# Sequence edits in a minibinder against a Bacillus Cna B-type domain

The starting design was a 76-residue minibinder for which no reliable placement on the target was found, so it had no defined contacts. The target was a Cna B-type domain-containing protein from Bacillus, possibly represented here by a single domain. Every structure and effect described here was computed, and nothing was measured in a laboratory.

Target sequence: TVDGTTITNTYKNTDKTEVSGKKVWDDNNAIDRPLSIKVDLLQNGKVIDTKEVSVATNWKYTFEKLRVYDANGVAYKYEVKEQPVAGYKSEVNGYDITNTKIKDDPKDPST

Starting binder sequence: SKKYAQVLVFKKDGKYKLLVSPANSKDELSEKEKEKVLKIVKKKYGIKNLELKKFGIDFKLSDLIIIISMILKIPN

In silico complex, binder last:
């Protein structure tokens, strides 16, 4: 830390960013697939927002107008996590979320 | 290969609406593919006044009266 000089961490940077991604279902088009899921946005490991991702959003999501830097000019780390979905394993790759069905392959839903 | 659609029929403002999304988000559905789904759903459930609803509009699923939810295989 710097002593009483005025040059430490006195400037604000209000640059904005966004986090967006898509939801992928690797479940052989399971008929019991949920209509929606929830995505948590984490800023430095803390959940700061949650969005519903569903058939109505074309399985896509965006968190907008996020601050790039904290009050000390250090860049935030942004991550996403899906809230648990029964019967599915969730994997996150960047901001894309893939759920794989844990159970046996369901029959073709077109019958 | 053949695509699947995730389909909602819901009632909003007294009208029946159809929401059609690719079951796999890596896929894209053409307008022709959406029309095929519309015809299938109308015929299967006898709904004459069913309109396609566009995505990305300000509404929540919790605000809808959902009548039908299904996954359909889209014919070639």
């Amino acid at each position: 830390t710097v002593d009483g000089t005025t040059i430490t961490n006195t400037y604000k940077n209000t640059d904005k960013t966004e986090v967006s991604g898509k939801k992928v279902w690797d479940d052989n088009n399971a008929i019991d697939r949920p209509l929606s899921i929830k995505v948590d946005l984490l800023q430095n490991g803390k959940v700061i927002d949650t969005k519903e991702v569903s058939v109505a959003t074309n399985w896509k999501y965006t968190f907008e107008k996020l601050r790039v830097y904290d009050a000390n000019g250090v860049a935030y780390k942004y991550e996403v996590k899906e809230q648990p979905v029964a019967g599915y394993k969730s994997e996150v790759n960047g901001y894309d979320i893939t759920n794989t069905k844990i159970k046996d392959d369901p029959k073709d839903p077109s019958t | 290969s053949k695509k699947y659609a995730q389909v909602l029929v819901f009632k909003k403002d007294g009208k029946y609406k159809l929401l059609v999304s690719p079951a796999n988000s890596k896929d894209e559905l053409s307008e022709k593919e959406k029309e095929k789904v519309l015809k299938i759903v109308k015929k299967k459930y006898g709904i004459k006044n069913l309109e396609l609803k566009k995505f990305g509009i300000d509404f929540k699923l919790s605000d809808l009266i959902i009548i039908i939810s299904m996954i359909l295989k889209i014919p070639n």

Each mutant was made from, and compared with, the baseline, meaning the best design up to that point.

## Glu28Ala/Phe55Tyr

This mutant removed a charge from one binder loop and added a hydroxyl to an aromatic ring in another. Neither original residue had an assignable target partner. The pair was computed to be unfavorable. The binder's placement remained uncertain, so the two effects could not be traced to contacts or separated.

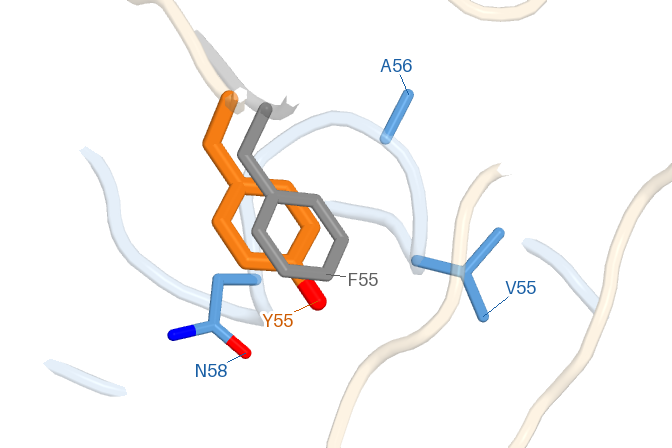
Phe55Tyr is shown with target Val55, Ala56 and Asn58, with the old side chain in gray, the new one in orange and target residues in blue. Each close-up shows one of several predicted models, with close polar atoms joined by dashes; some don't hold up in repeat predictions, and the text doesn't count them.

## Ser21Arg/Lys26Trp

Binder Ser21, in the second strand, and Lys26, in a loop, both lacked defined contacts and were replaced with bulkier residues. Predicted affinity was lower. No dependable binding arrangement emerged to show which edit was responsible.

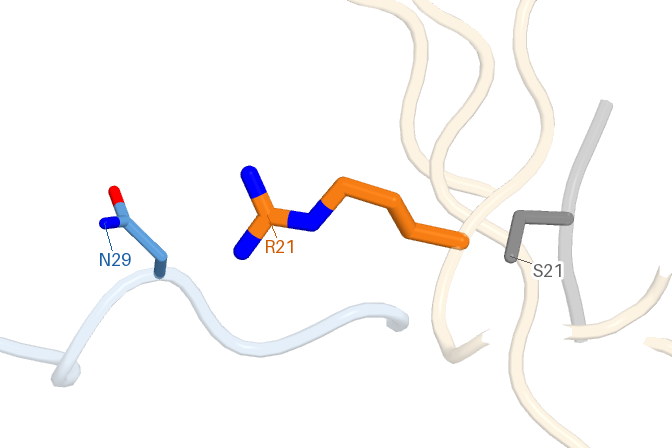
Ser21Arg is shown with target Asn29, with the old binder overlaid on the new pose.

## Leu8Thr/Ile66Gly

Two hydrophobic binder residues without established partners were made smaller, Leu8 in the first strand and Ile66 in a loop. The modelled interaction got weaker. Losing nonpolar bulk might have loosened the binder's own packing, but the complex was too uncertain to support a firm explanation.

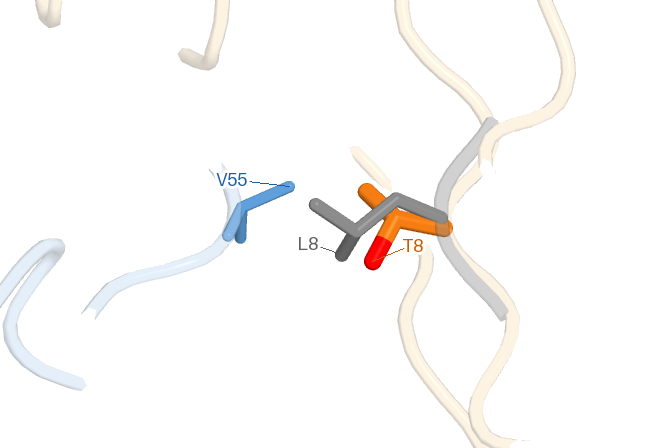
Leu8Thr is shown with target Val55, with the old binder overlaid on the new pose.

## Ile71Gly

This edit removed the side chain of Ile71, which lay in the binder's third strand and had no known target contact. It was predicted to diminish binding, and the starting design remained the baseline. Placement was again unresolved, although glycine's generally poor fit to strands offered a possible reason.

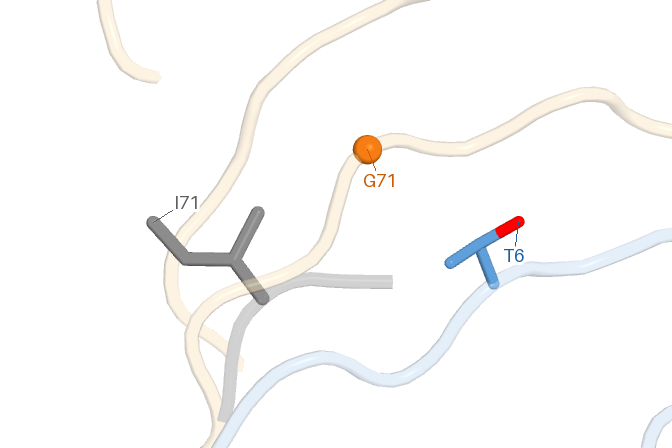
Ile71Gly is shown with target Thr6, with the old binder overlaid on the new pose.

## Phe55Asn

Binder loop residue Phe55, which had no defined partner, was exchanged for a smaller, polar asparagine. The edit was expected to enhance affinity, and this mutant became the baseline.

The binder now took up a well-defined position. Asn55 formed a hydrogen bond to the backbone of target Val55 and packed against target Asn58. An amide can pair with exposed backbone in a way that a phenyl ring cannot, which probably helped locate the binder on this target loop.

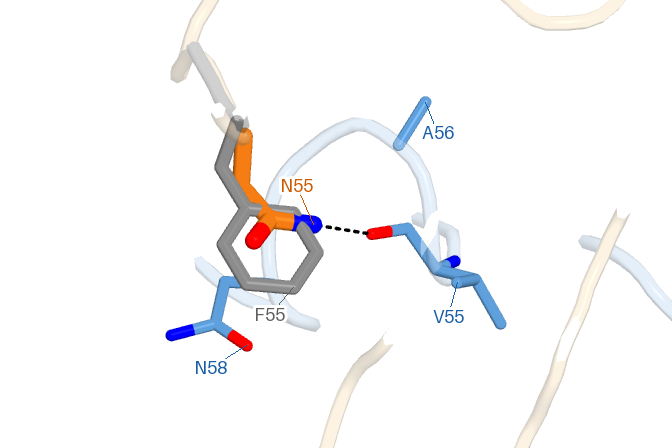
Phe55Asn is shown with target Val55, Ala56 and Asn58.

## Ser69Arg

Ser69, in the binder's third strand, only grazed target Leu35 before it was changed to arginine. Predicted affinity fell, and the edit was discarded. The mutant no longer docked convincingly, perhaps because a long, charged side chain was hard to accommodate beside the nonpolar leucine.

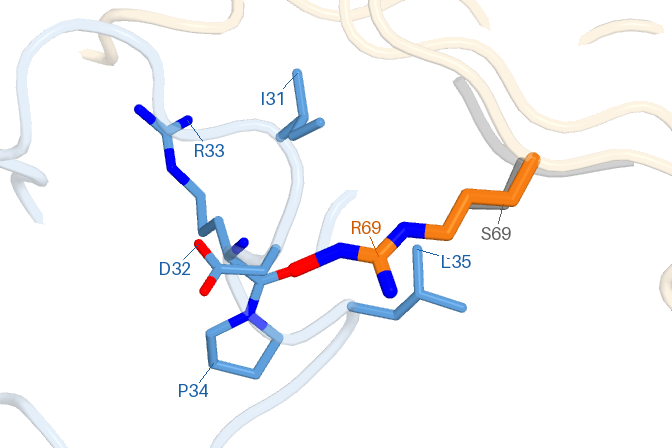
Ser69Arg is shown with target Ile31, Asp32, Arg33, Pro34 and Leu35.

## Asn55Ser

Serine replaced binder Asn55, which had bonded to the backbone of target Val55 and rested against target Asn58. This was computed to be unfavorable, so asparagine was kept. The defined placement disappeared. Polarity alone apparently did not suffice: serine may have been too short, whereas the earlier phenylalanine and tyrosine were bulky and lacked the amide.

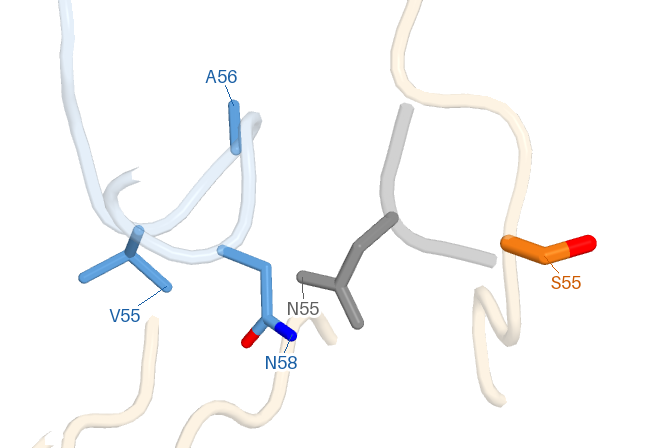
Asn55Ser is shown on the earlier design's pose with target Val55, Ala56 and Asn58.

## Ser25Gly/Ser62Ala

Two binder loop serines were trimmed. Ser25 had lightly touched target Lys23 and Val24, and Ser62 had brushed target Glu52. Together the edits were predicted to boost binding greatly, and both joined Asn55 in the baseline.

The new residues also made only marginal contact, Gly25 with target Lys22, Lys23 and Trp59, and Ala62 with target Glu52. The gains came elsewhere. Binder Ser21 formed hydrogen bonds to target Asn58 and the backbone of target Val55, and binder Asn24 paired backbone to backbone with target Trp25, while binder Leu61 lost its packing on target Ala56. The smaller residues may have let the loops settle into a better fit, but neither edit was tested alone.

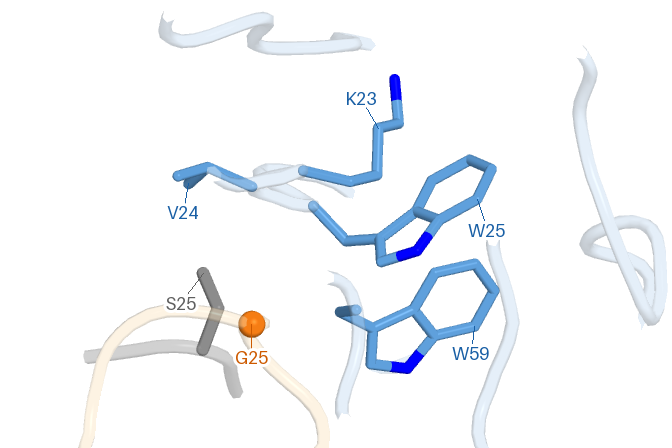
Ser25Gly is shown with target Lys23, Val24, Trp25 and Trp59.

## Phe59Val

Binder loop residue Phe59, which packed against target Ala56, was shortened to valine. The modelled interaction became much weaker, and the edit was not retained.

Val59 made no consistent target contact, and the binder shifted. Binder Gln6 lost its hydrogen bond and packing with target Trp59, and binder Ser21 lost its bond to the backbone of target Val55. The ring had probably supplied the reach needed to cover the small alanine and steady the surrounding interface.

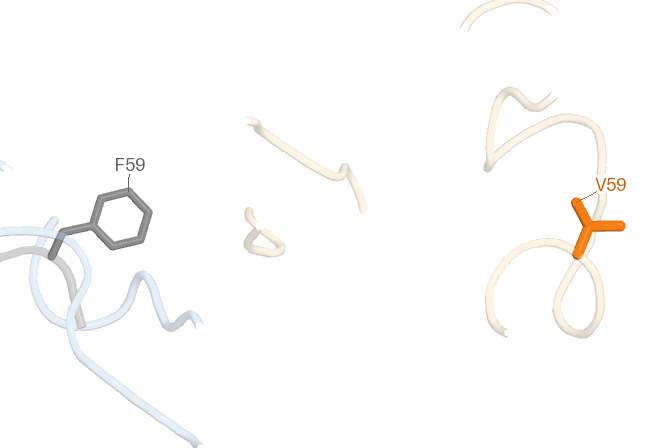
Phe59Val is shown with the old binder overlaid on the new pose and no target residue near enough to draw.

## Leu19Ala/Ser21Ala

Both edits lay in the binder's second strand. Leu19 had packed on target Ala56, while Ser21 had both packed against and hydrogen-bonded to target Val55 and Asn58. Predicted affinity was far lower, and the baseline stood.

The alanines still touched the same partners, but the serine's hydrogen bonds were gone and the binder moved. Binder Gln6 lost its bonds to target Arg33 and Trp59. New packing by binder Lys53 on target Ala56 and binder Ile67 on target Leu35 evidently did not compensate. The missing hydroxyl, the reduced nonpolar bulk, or both could have been responsible.

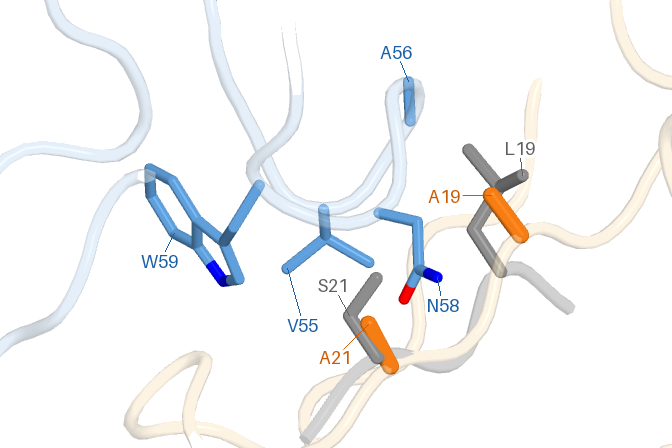
Leu19Ala/Ser21Ala is shown with target Val55, Ala56, Asn58 and Trp59.

## Gln6Asp/Phe59Val

Gln6, in the binder's first strand, had hydrogen-bonded to target Arg33 and Trp59 and packed on target Val55 and Trp59. It was changed to aspartate, and binder Phe59, which lay against target Ala56, to valine. The combination was expected to reduce affinity sharply and was set aside. No credible placement remained. Because Phe59Val had already been costly alone, this mutant did not reveal the aspartate's contribution.

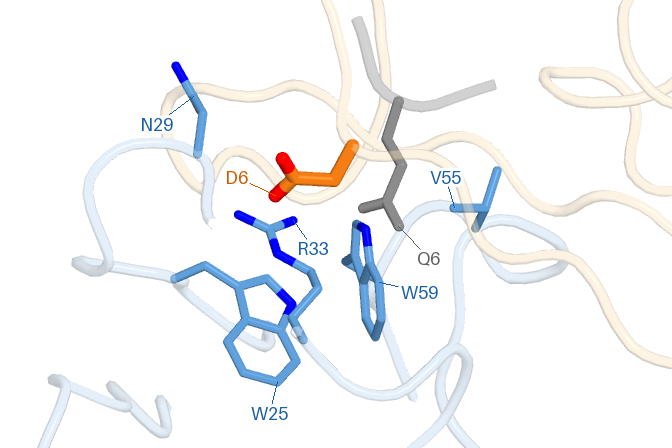
Gln6Asp is shown on the earlier design's pose with target Trp25, Asn29, Arg33, Val55 and Trp59.

## Gln6Asp

Here aspartate alone replaced binder Gln6, the link to target Arg33, Val55 and Trp59. The single edit was computed to be strongly unfavorable, and glutamine stayed.

The binder again lacked a defined position. Although a negative charge might seem suited to target Arg33, aspartate is shorter than glutamine and its side chain cannot normally donate a hydrogen bond. This mixed polar and nonpolar site probably needed the longer, neutral amide.

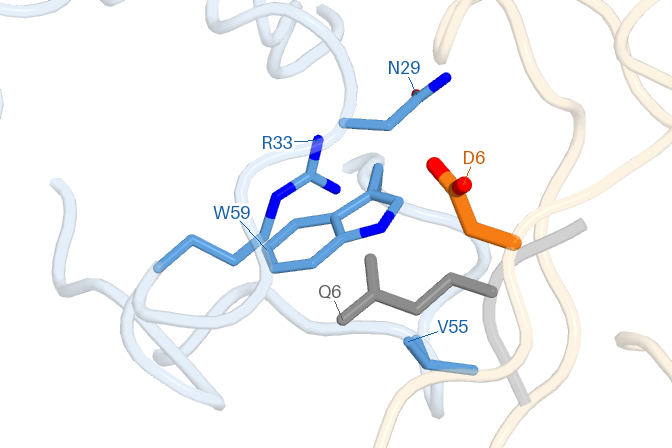
Gln6Asp is shown on the earlier design's pose with target Asn29, Arg33, Val55 and Trp59.

## Ala23Met

Binder loop residue Ala23, whose backbone hydrogen-bonded to target Arg33, was enlarged to methionine. Predicted affinity was essentially unchanged, and the baseline kept alanine.

Met23 preserved that bond, which did not involve the side chain, and added packing on target Asn29. Binder Leu8, Pro22 and Asn24 gained packing on target Leu35, Asn58 and Val24, respectively. However, binder Tyr4 left target Asn29, binder Gln6 stopped packing on target Trp59, and binder Ser21 lost its bond to target Asn58. The gains and losses appeared to cancel.

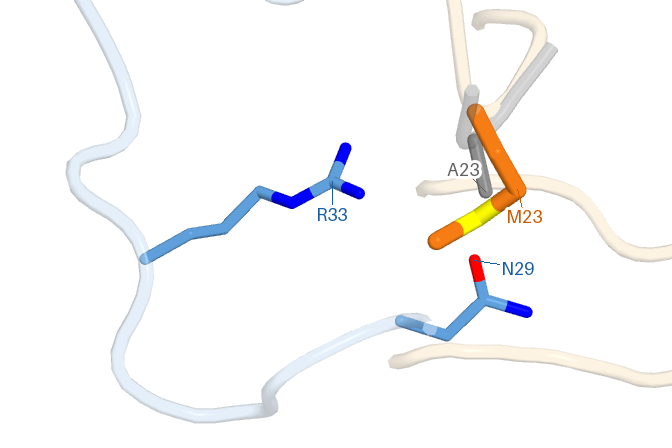
Ala23Met is shown with target Asn29 and Arg33.

## Phe59Ile

Isoleucine was substituted for binder Phe59, the ring resting on target Ala56. The edit was predicted to diminish binding greatly and was rejected. Ile59 found no lasting partner, and the binder adopted a different arrangement. Taken with the valine result, this suggested that hydrophobicity was insufficient and that the ring's reach or flat shape mattered.

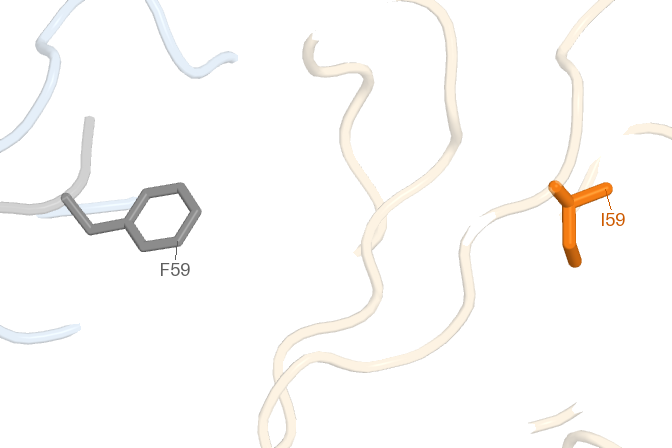
Phe59Ile is shown with the old binder overlaid on the new pose and no target residue near enough to draw.

## Pro22Met

Pro22, in the binder's second strand, made glancing contact with target Asn58 and Trp59 and was changed to methionine. The modelled interaction stayed about the same, so the baseline did not change. Met22 only skimmed target Trp59. Neither side chain engaged the target much, which probably explained the tolerance.

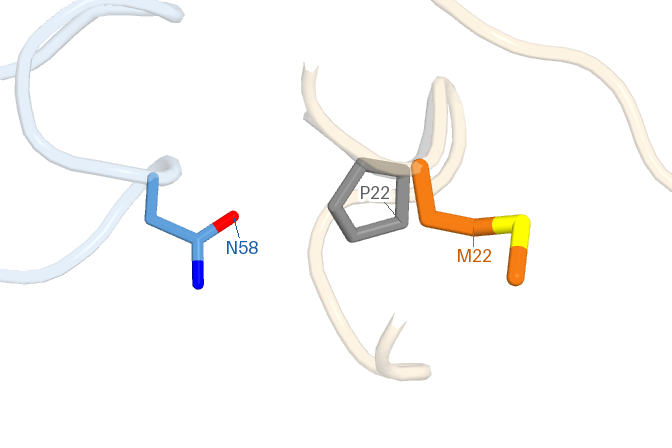
Pro22Met is shown with target Asn58.

## Leu19Glu

This mutant placed a carboxylate at binder Leu19, which had packed against target Ala56. Predicted affinity dropped steeply, and leucine was retained. The complex could no longer be placed with confidence. An alanine methyl group offers a charge no partner, so the likely cost was burying glutamate where nonpolar packing had been.

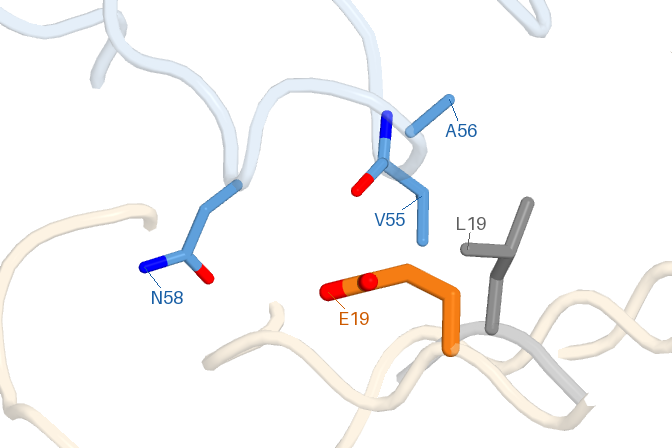
Leu19Glu is shown with target Val55, Ala56 and Asn58.

## Ser21Val

Valine replaced binder Ser21, whose hydrogen bonds had reached target Asn58 and the backbone of target Val55. The edit was computed to be highly unfavorable and was dropped.

Val21 packed on both residues but bonded to neither. Binder Asn55 and Gly56 lost their hydrogen bonds to the backbone of target Val55 and Ala56, respectively. Binder Phe59 also left target Ala56, which binder Ile57 now touched. A small hydroxyl-bearing residue seemed to hold this network together, consistent with the earlier double mutants that put alanine or arginine here.

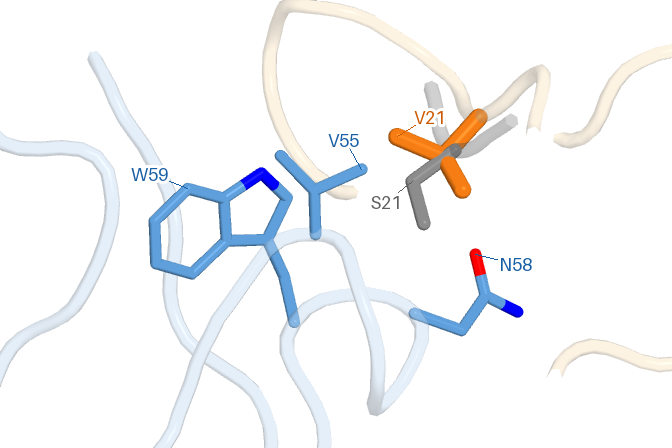
Ser21Val is shown with target Val55, Asn58 and Trp59.

## Ile57Lys/Ile74Val

Two binder loop isoleucines were edited. Ile57 had lightly contacted target Thr57, Tyr61 and Thr62, whereas Ile74 had no persistent target contact. The pair was expected to reduce affinity substantially, and neither edit was adopted. The binder's position became uncertain. The sparse original contacts did not explain so large an effect, and the edits were not separated.

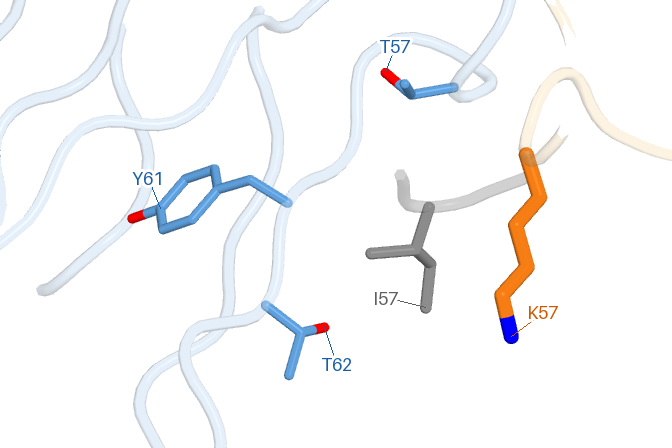
Ile57Lys is shown on the earlier design's pose with target Thr57, Tyr61 and Thr62.

## Asn24Val

Binder loop residue Asn24, paired backbone to backbone with target Trp25, was changed to valine. The modelled interaction got far weaker, leaving the baseline in place. No reliable docking remained. Asparagine readily adopts turn conformations that branched valine resists, so the edit may have distorted the loop that presented this backbone bond.

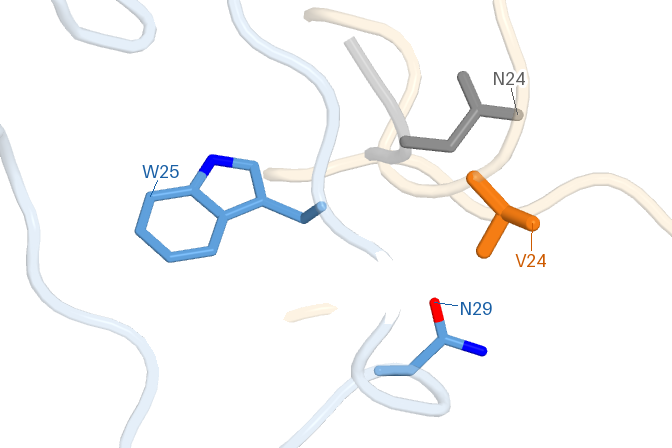
Asn24Val is shown on the earlier design's pose with target Trp25 and Asn29.

## Final design

The best design overall was Ser25Gly/Phe55Asn/Ser62Ala. Its predicted affinity was far higher than that of the starting design, and its interface was modelled with confidence.

Final binder sequence: SKKYAQVLVFKKDGKYKLLVSPANGKDELSEKEKEKVLKIVKKKYGIKNLELKKNGIDFKLADLIIIISMILKIPN

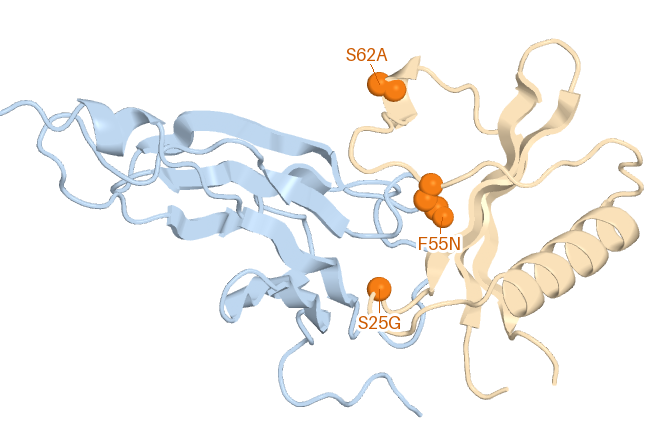
The final complex is shown with the target in pale blue, the binder in pale orange and the side chains that differ from the start as orange spheres.

## What the predictions favored at this target

The interface centered on the target loop from Val55 to Trp59. Its polar groups favored precisely sized partners: binder Ser21 and Asn55 at the backbone of target Val55 and beside target Asn58, and binder Gln6 bridging target Arg33 and Trp59. Target Ala56 favored substantial nonpolar cover from binder Leu19 and the aromatic Phe59.

Backbone hydrogen bonds from binder Ala23, Asn24 and Gly56 reached target Arg33, Trp25 and Ala56, respectively. Binder Glu28 and Asp58 formed salt bridges with target Lys60 and Lys51, and binder Tyr4, Leu8, Lys26, Leu61 and Ile71 added packing, although none of these was edited alone in the final interface.

The predictions favored glycine at binder position 25 together with alanine at 62, and tolerated methionine at 22 or 23. They argued against the charges tried at 6, 19 and 69, valine at 21 or 24, serine or phenylalanine at 55, and valine or isoleucine at 59. Overall, they favored a binder that satisfied the target loop's backbone with compact, neutral polar groups and covered its exposed alanine with large nonpolar side chains.